# Mutating a helical minibinder against a DUF2267 protein

The target is a DUF2267 domain-containing protein from Rubrobacteraceae, possibly represented here by just one domain. Its site combines a glycine-rich helical patch, a loop of prolines and charged residues, and a stretch near the C-terminus.

Target sequence: MQYEEFIDRVQQRAGLDSFSEAEETTQAVLTTLGEYLVGGEGLDLASQLPQGLAEHLRREPPDRPMIYSFPDFLQEIGEREGVNTDEASAHAHAVVSVLQEAVSEGEMDDVRRQFPSEFDPLFD

Starting binder, 67 residues: EETPRERELLRRLEELYGERYYYYRRYLASGMEDEELYLRERSYRRRYTDVLEEYHRYMEELAREQQ

In silico complex, binder last:
Amino acid sequence: MQYEEFIDRVQQRAGLDSFSEAEETTQAVLTTLGEYLVGGEGLDLASQLPQGLAEHLRREPPDRPMIYSFPDFLQEIGEREGVNTDEASAHAHAVVSVLQEAVSEGEMDDVRRQFPSEFDPLFD
Amino acid sequence: EETPRERELLRRLEELYGERYYYYRRYLASGMEDEELYLRERSYRRRYTDVLEEYHRYMEELAREQQ
């Protein structure tokens, strides 16, 4: 899936007014996701995406394991975009929905295994 | 208070994360070109993920039993 098609699908699913807004939403969600993915997993996921998207997932991970929190995940997205948590939730669902169409099932299964069940709404 | 099993799972997670992190940083330092470092990182990452799934399942079970 090419960069423009990814962003177009995000725009439609998130109900955003412009391509530029969808780019910002996509960047916020992928950057936050990249911080939650342990490094090698983020690199594997990034390898299946065009450069303009892949760069958001190539993050330097913390040197200690994270305790995952879905509310904190959504709050971080909302802070990055300047939107409330309900909007951040809708945006995260839209971006992850398109991501699941853009990358292999095996890679998405690897990603999903890293999260507790409270994150299931993100991937459904 | 942490249960003995919770403490054990967290200890294993930290150990596996440290091994994975060690190979991850070396892989990045190689310019992401050293296949052996990549495969070692992936091996530890998969083991870490197995333990992480067990940890999440256990913590969810514990929360239900305490409610």
């Amino acid at each position: 899936m090419q960069y423009e098609e990814f962003i177009d699908r995000v725009q439609q699913r998130a109900g955003l007014d412009s391509f530029s807004e969808a780019e910002e939403t996509t960047q916020a969600v992928l950057t936050t996701l990249g911080e939650y993915l342990v490094g090698g997993e983020g690199l594997d996921l990034a390898s299946q995406l065009p450069q303009g998207l892949a760069e958001h997932l190539r993050r330097e991970p913390p040197d200690r394991p994270m305790i995952y929190s879905f509310p904190d995940f959504l709050q971080e997205i909302g802070e990055r975009e300047g939107v409330n948590t309900d909007e951040a939730s809708a945006h995260a669902h839209a971006v992850v929905s398109v991501l699941q169409e853009a990358v292999s099932e095996g890679e998405m299964d690897d990603v999903r295994r890293q999260f507790p069940s409270e994150f299931d709404p993100l991937f459904d | 208070e942490e249960t003995p099993r919770e403490r054990e799972l967290l200890r294993r997670l930290e150990e596996l994360y440290g091994e994975r992190y060690y190979y991850y940083r070396r892989y990045l330092a190689s310019g992401m070109e050293d296949e052996e470092l990549y495969l070692r990182e992936r091996s530890y990452r998969r083991r870490y993920t197995d333990v992480l799934e067990e940890y999440h399942r256990y913590m969810e079970e514990l929360a239900r039993e305490q409610q």

Binder helix 1 lies along the target's 58–65 loop, helix 2 reaches target residues 113–117, and both meet the patch at target residues 38–44. All structures and outcomes here are computed predictions, untested by experiment.

Each round mutates the parent sequence, meaning the best design so far, and only a predicted improvement is carried forward. Residues belong to the binder unless labelled as the target's.

## Round 1: Y21N

Problem: Y21, in helix 1, rests against target D63. Is Y21N likely to harm binding?

Solution: No, it is predicted to be neutral, and the parent sequence stays. Asparagine only grazes target P61 and P62, suggesting that the ring's contact contributes little.

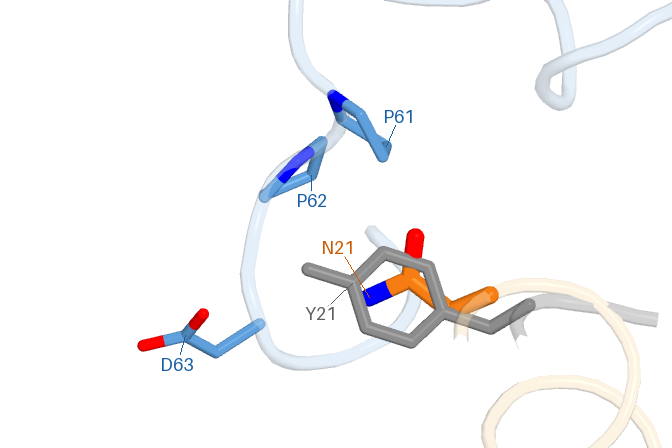
Y21N beside target P61, P62 and D63, with the old side chain gray, the new one orange and the target blue. In every panel, a dashed line is a polar contact in that particular model; the text counts only contacts that most of the models share.

## Round 2: R20Y, Y38F, E53D

Problem: R20 touches target V38. In helix 2, Y38 hydrogen-bonds to target D44, and E53 forms a salt bridge with target R113. Is the R20Y, Y38F, E53D variant a stronger binder than the parent sequence?

Solution: No, it is predicted to be far weaker, with no reliable placement on the target. Added bulk, a missing hydroxyl or a shorter acid could each be responsible.

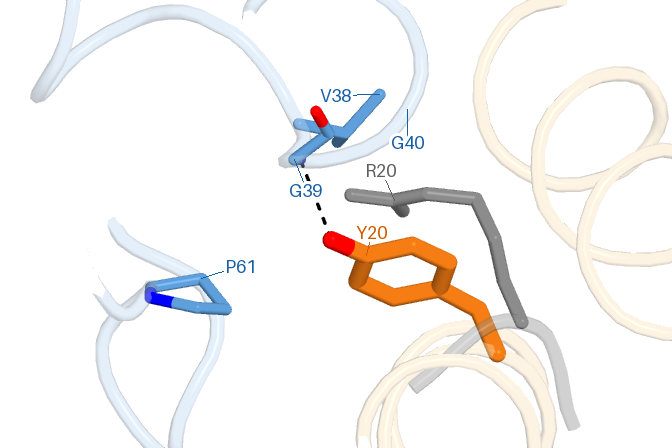
R20Y near target V38, G39, G40 and P61.

## Round 3: T49V

Problem: T49, in helix 2, lies against target R113. Is binding preserved, improved or reduced following T49V?

Solution: Predicted binding improves, and T49V is kept. Valine touches both target R113 and Q114. Swapping a hydroxyl for a methyl preserves the branched shape and probably suits the nonpolar stems of these long side chains.

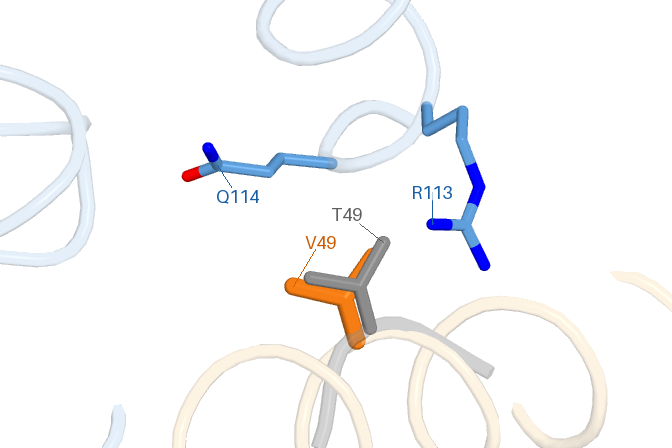
T49V with target R113 and Q114.

## Round 4: E14V, Y24R, Y38F

Problem: E14 grazes target P65, and Y38 bonds to target D44. Y24 covers target G39, G40, L43 and P61 while hydrogen-bonding to the target R59 backbone. Are E14V, Y24R and Y38F together likely to be harmful?

Solution: Yes, very harmful in the prediction, which finds no dependable bound arrangement. Losing the broadly engaged Y24 ring is a plausible cause, though not an isolated one.

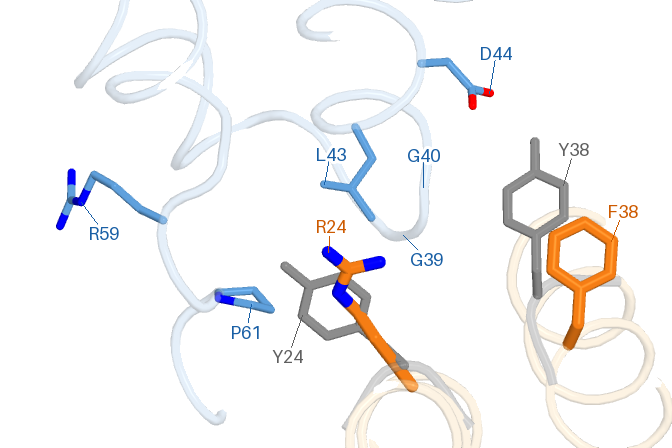
Y24R and Y38F around target G39, G40, L43, D44, R59 and P61.

## Round 5: M32E

Problem: M32, in the loop between the helices, contacts target L43. Does M32E make a stronger binder?

Solution: No, predicted binding is about equivalent, so M32E is set aside. Glutamate forms a salt bridge with target R58, perhaps just offsetting the lost hydrophobic contact.

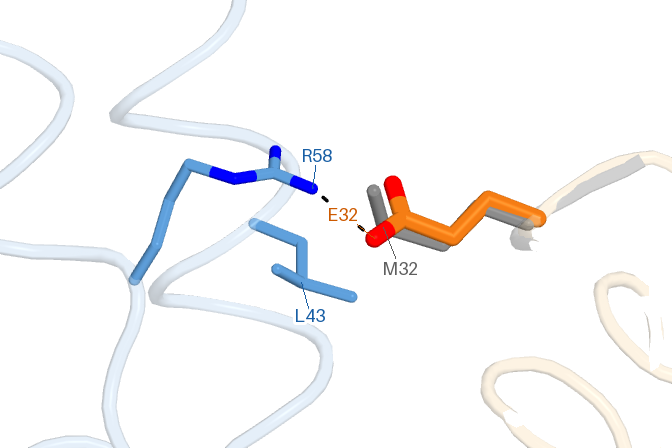
M32E with target L43 and R58.

## Round 6: Y17L

Problem: Y17, in helix 1, lies along target P62 through P65 and hydrogen-bonds to the target P62 backbone. Does Y17L preserve, improve or reduce binding?

Solution: It reduces predicted binding. Leucine retains only target R64 and P65 and cannot make the hydrogen bond. L13 and E14 settle against target P65, but apparently cannot replace tyrosine's reach and hydroxyl.

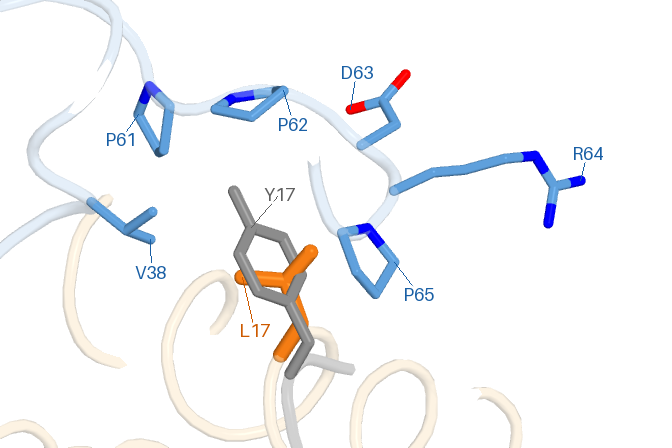
Y17L beside target V38 and the loop from P61 to P65.

## Round 7: Y38K, R45N, E60N

Problem: Along helix 2, Y38 bonds to target D44, R45 pairs with target E41 and D44, and E60 hydrogen-bonds to target S117. Is combining Y38K, R45N and E60N likely to hurt?

Solution: Yes, the predicted loss is large. K38 pairs with target D44, N45 bonds to target Q114 instead, and N60 has no lasting partner. R42 takes over both acids, yet Y24 loses its backbone bond, so replacement salt bridges seem insufficient.

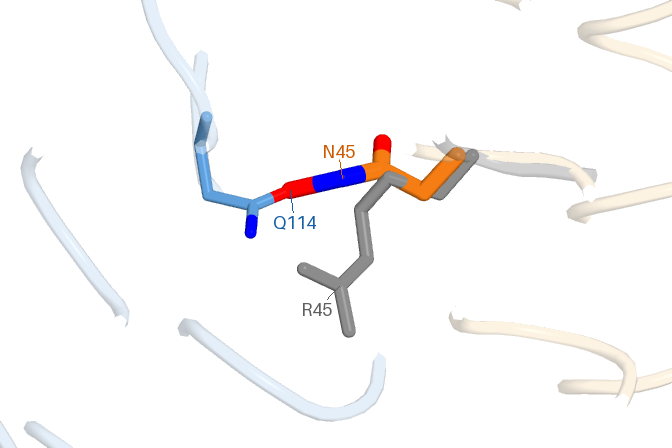
R45N near target Q114, with the old binder laid onto the new pose.

## Round 8: Y48V, L52T, E53H

Problem: In helix 2, Y48 contacts target V38, L52 contacts target Q114, and E53 pairs with target R113. Is the Y48V, L52T, E53H variant stronger than the parent sequence?

Solution: No, it is expected to be much weaker, and its position on the target is uncertain. Shrinking two packing residues while removing a charge may strip this helix of support.

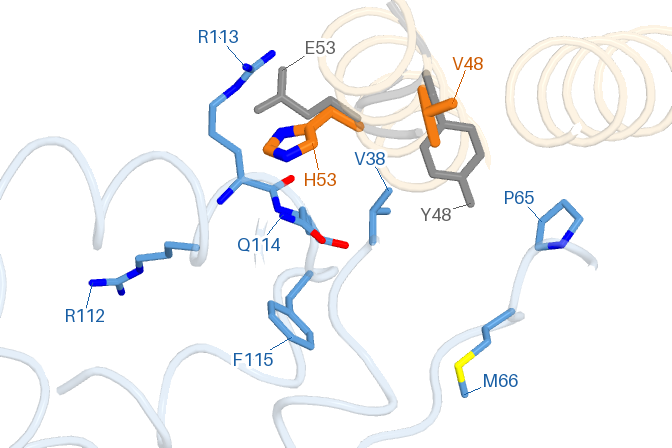
E53H and Y48V near target V38, P65, R113 and Q114, with the variant laid onto the earlier design's pose.

## Round 9: Y21V, R45K, V49M

Problem: Y21 touches target P61 and D63, R45 bridges target E41 and D44, and V49 meets target R113 and Q114. How does binding fare after Y21V, R45K and V49M?

Solution: Predicted binding drops sharply, and no trustworthy complex emerges. Lysine keeps the charge but lacks arginine's broad hydrogen-bonding group, while methionine may crowd valine's space. Neither explanation is tested alone.

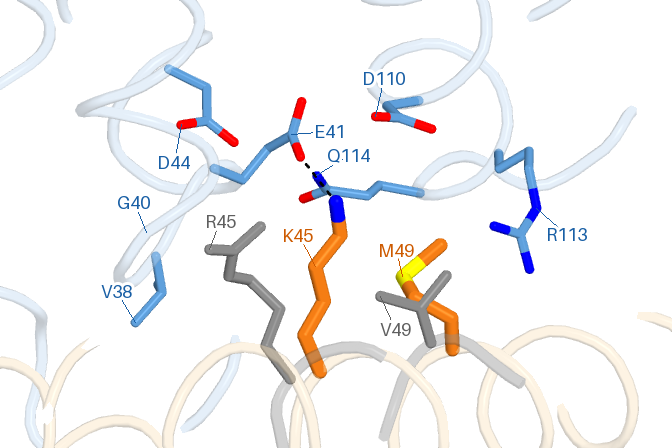
R45K and V49M around target E41, D44, R113 and Q114.

## Round 10: R20N, M32E, Y38V

Problem: R20 touches target V38, M32 touches target L43, and Y38 bonds to target D44. Are R20N, M32E and Y38V likely to be harmful?

Solution: No, they are predicted to be beneficial, and all are kept. N20 and E32 only brush the target, and V38 loses steady contact. Meanwhile Y17 gains target V38, Y21 gains target P62, and R42 pairs with target D44. Smaller side chains may let their neighbours settle, but no single mutation earns the credit.

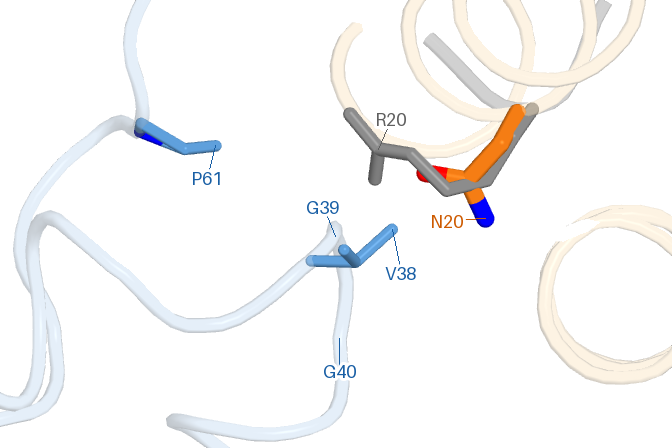
R20N near target V38, G39, G40 and P61.

## Round 11: Y21N, Y22R, Y27L

Problem: In helix 1, Y21 covers target P61 through D63, Y22 has no steady target partner, and Y27 contacts target L43. Do Y21N, Y22R and Y27L yield a stronger binder?

Solution: Yes, the variant is predicted to be stronger and becomes the parent sequence. N21 keeps target P61, R22 stays uninvolved, and L27 skims target L43. L13 now reaches target I67, R25 target P61, and L28 target R58, although R42 loses its salt bridge. Shedding bulky rings may seat the helix better.

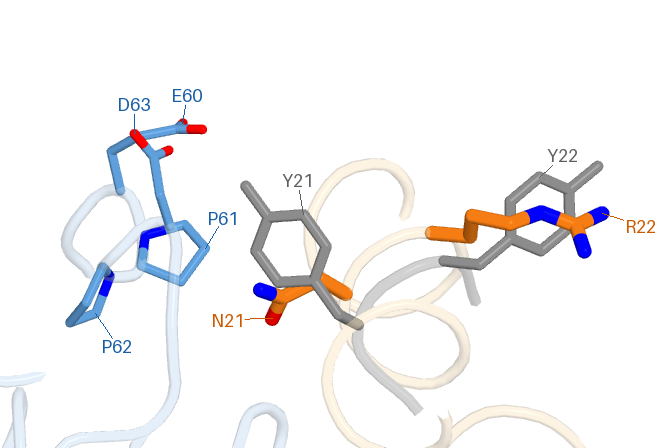
Y21N and Y22R beside target E60 through D63.

## Round 12: Y17E, Y24F, L28R

Problem: Y17 and Y24 both pack against the target and bond to its loop backbone, while L28 touches target R58. Is binding preserved, improved or reduced by Y17E, Y24F and L28R?

Solution: It is greatly reduced in the prediction. E17 disengages, and F24 keeps the packing but loses the hydrogen bond. R28 bonds to the target R58 backbone, which apparently cannot compensate for losing both tyrosines.

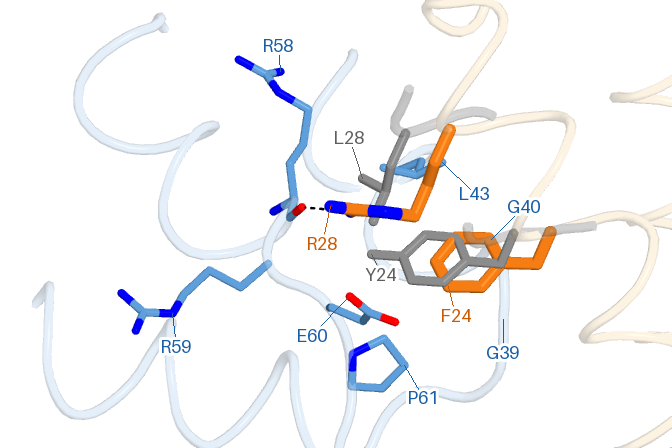
Y24F and L28R around target G39, G40, L43 and R58 through P61.

## Round 13: Y24L, E32G, V49F

Problem: Y24 spans the target's glycine patch and loop, E32 touches target L43 near the like-charged target D44, and V49 meets target R113 and Q114. Is the set Y24L, E32G and V49F likely to be harmful?

Solution: Yes, the expected harm is severe. L24 loses target G40 and the backbone bond, and G32 has no steady contact. F49 leaves target R113 and picks up target V38 and E41. Both helices may fit less well.

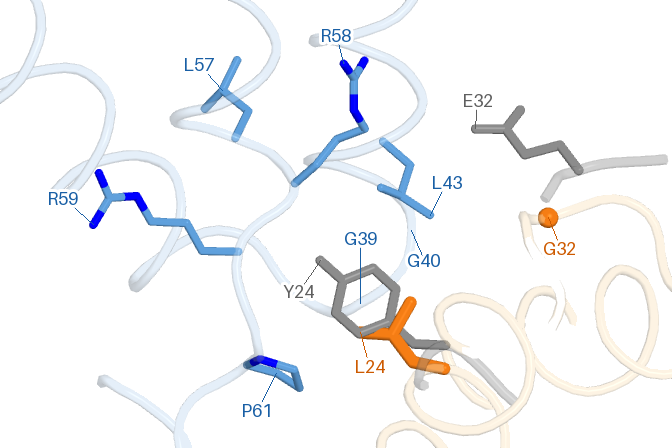
Y24L and E32G near target G39, G40, L43, R59 and P61.

## Round 14: Y24R, L27F, E53D

Problem: Y24 covers target G39, G40, L43 and P61, L27 skims target L43, and E53 pairs with target R113. Does the Y24R, L27F, E53D variant bind more strongly?

Solution: No, far more weakly, according to the prediction. R24 bonds to the backbones of target G39 and R59 but stops packing against target G40 and L43. F27 contacts target L43, while D53 seems too short to hold target R113. Matching charge or hydrogen bonding may not suffice without matching shape.

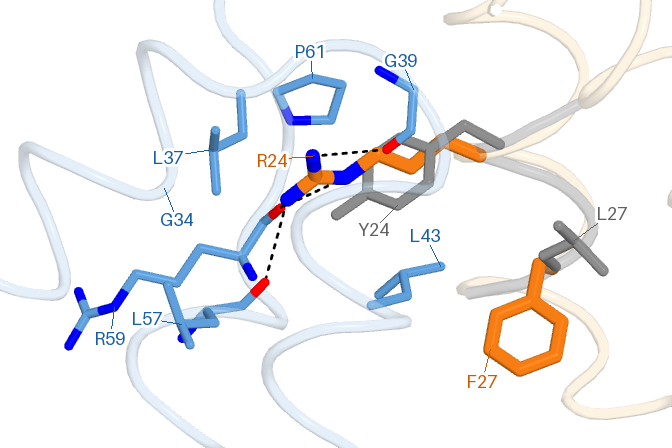
Y24R and L27F near target G39, L43, R59 and P61.

## Round 15: L28Y

Problem: L28, late in helix 1, rests on target R58. What happens to binding with L28Y?

Solution: Predicted binding is reduced. Tyrosine spreads over target R58, R59 and E60, while E32 loses target L43. The contacts do not clearly explain the decline.

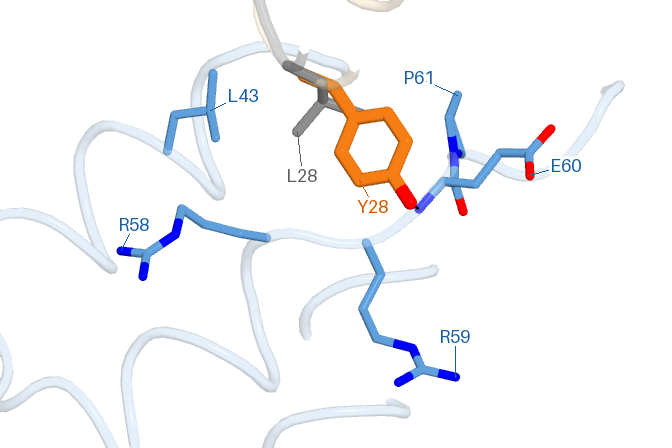
L28Y beside target L43 and R58 through P61.

## Round 16: Y48R

Problem: Y48 packs against target V38 and P65. Is Y48R likely to harm binding?

Solution: Yes, heavy damage is predicted. Arginine keeps only target V38, and the binder shifts, breaking Y24's backbone bond and R25's salt bridge to target E60. A flexible, charged chain probably fits these nonpolar residues poorly.

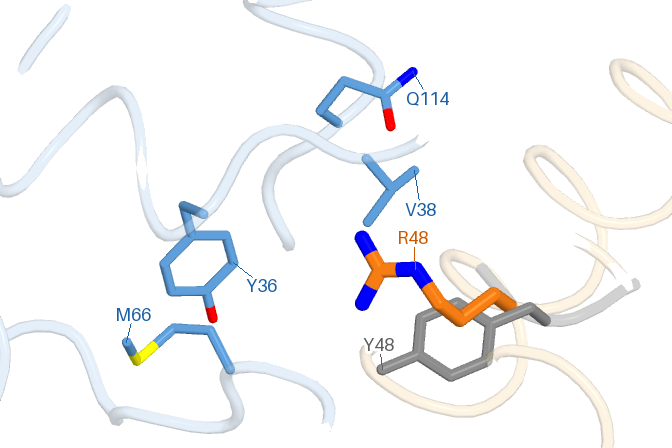
Y48R near target Y36, V38, M66 and Q114, with the old binder laid onto the new pose.

## Round 17: L13Y, E14F, E41Q

Problem: L13 touches target I67, E14 pairs with target R64 and touches target P65, and binder E41 bonds to the target G40 backbone. Do L13Y, E14F and E41Q strengthen binding?

Solution: No, predicted binding is much weaker. Y13 bonds to the target M66 backbone, Q41 switches to target G39, and the salt bridge disappears. Both new rings press on target P65 while Y48 loses it, suggesting crowding.

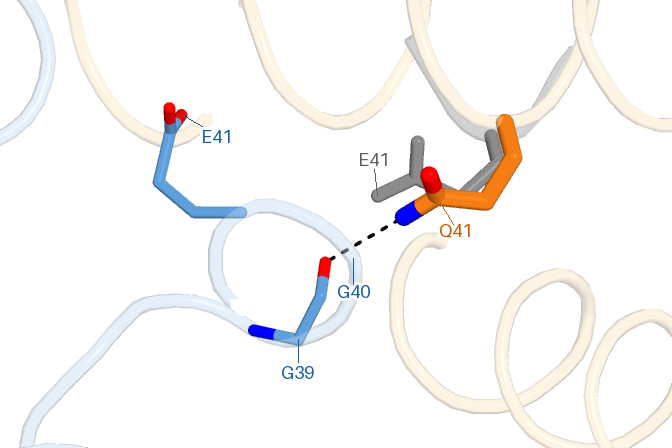
E41Q with target G39, G40 and E41.

## Round 18: E14D

Problem: E14 forms a salt bridge with target R64 and packs against target P65. Is binding preserved, improved or reduced following E14D?

Solution: Modelled binding is reduced. Aspartate keeps the salt bridge but loses target P65, so glutamate's extra methylene probably supplies useful packing.

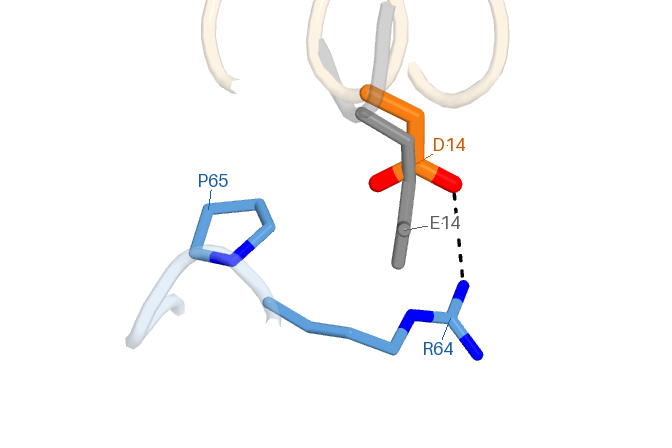
E14D with target R64 and P65.

## The best design

The round 11 variant is the best overall, carrying R20N, Y21N, Y22R, Y27L, M32E, Y38V and T49V. It is predicted to bind far better than the start, with a confidently modelled interface.

Final sequence: EETPRERELLRRLEELYGENNRYYRRLLASGEEDEELVLRERSYRRRYVDVLEEYHRYMEELAREQQ

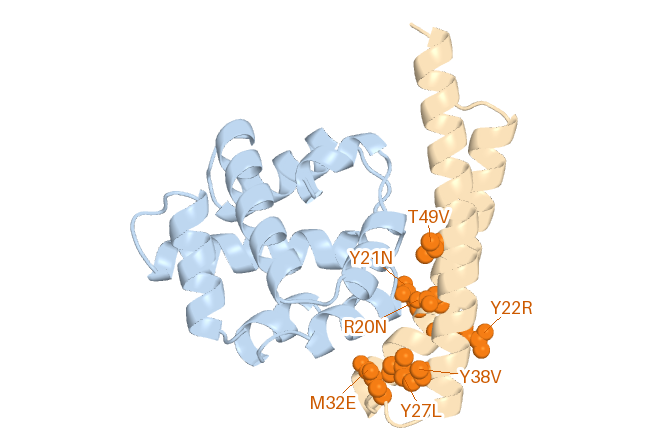
The final complex, with the target pale blue, the binder pale orange and side chains that differ from the start as orange spheres.

## What this target wants

The predictions favor tyrosines that lie across the target's small and nonpolar residues: Y17 along its proline-containing loop, Y48 on its V38 and P65, and Y24 over its G39 and G40. Y17 and Y24 also hydrogen-bond to the loop backbone. Single mutations support Y17 and Y48, while the evidence for Y24 comes only from combinations.

They also favor compact aliphatic side chains, with valine at 49 against target R113 and Q114 and leucine at 28 against target R58. Long charged residues complete the modelled interface: E14 for target R64 and P65 and, less certainly, R45 for target E41 and D44 and E53 for target R113. Smaller residues suit positions 20, 21, 27 and 38, at least in the combinations tried.

The predictions argue against replacing the central tyrosines, shortening the paired glutamates, or adding rings at 28 and possibly at 13, 14 and 49. A new contact alone is no assurance of better predicted binding.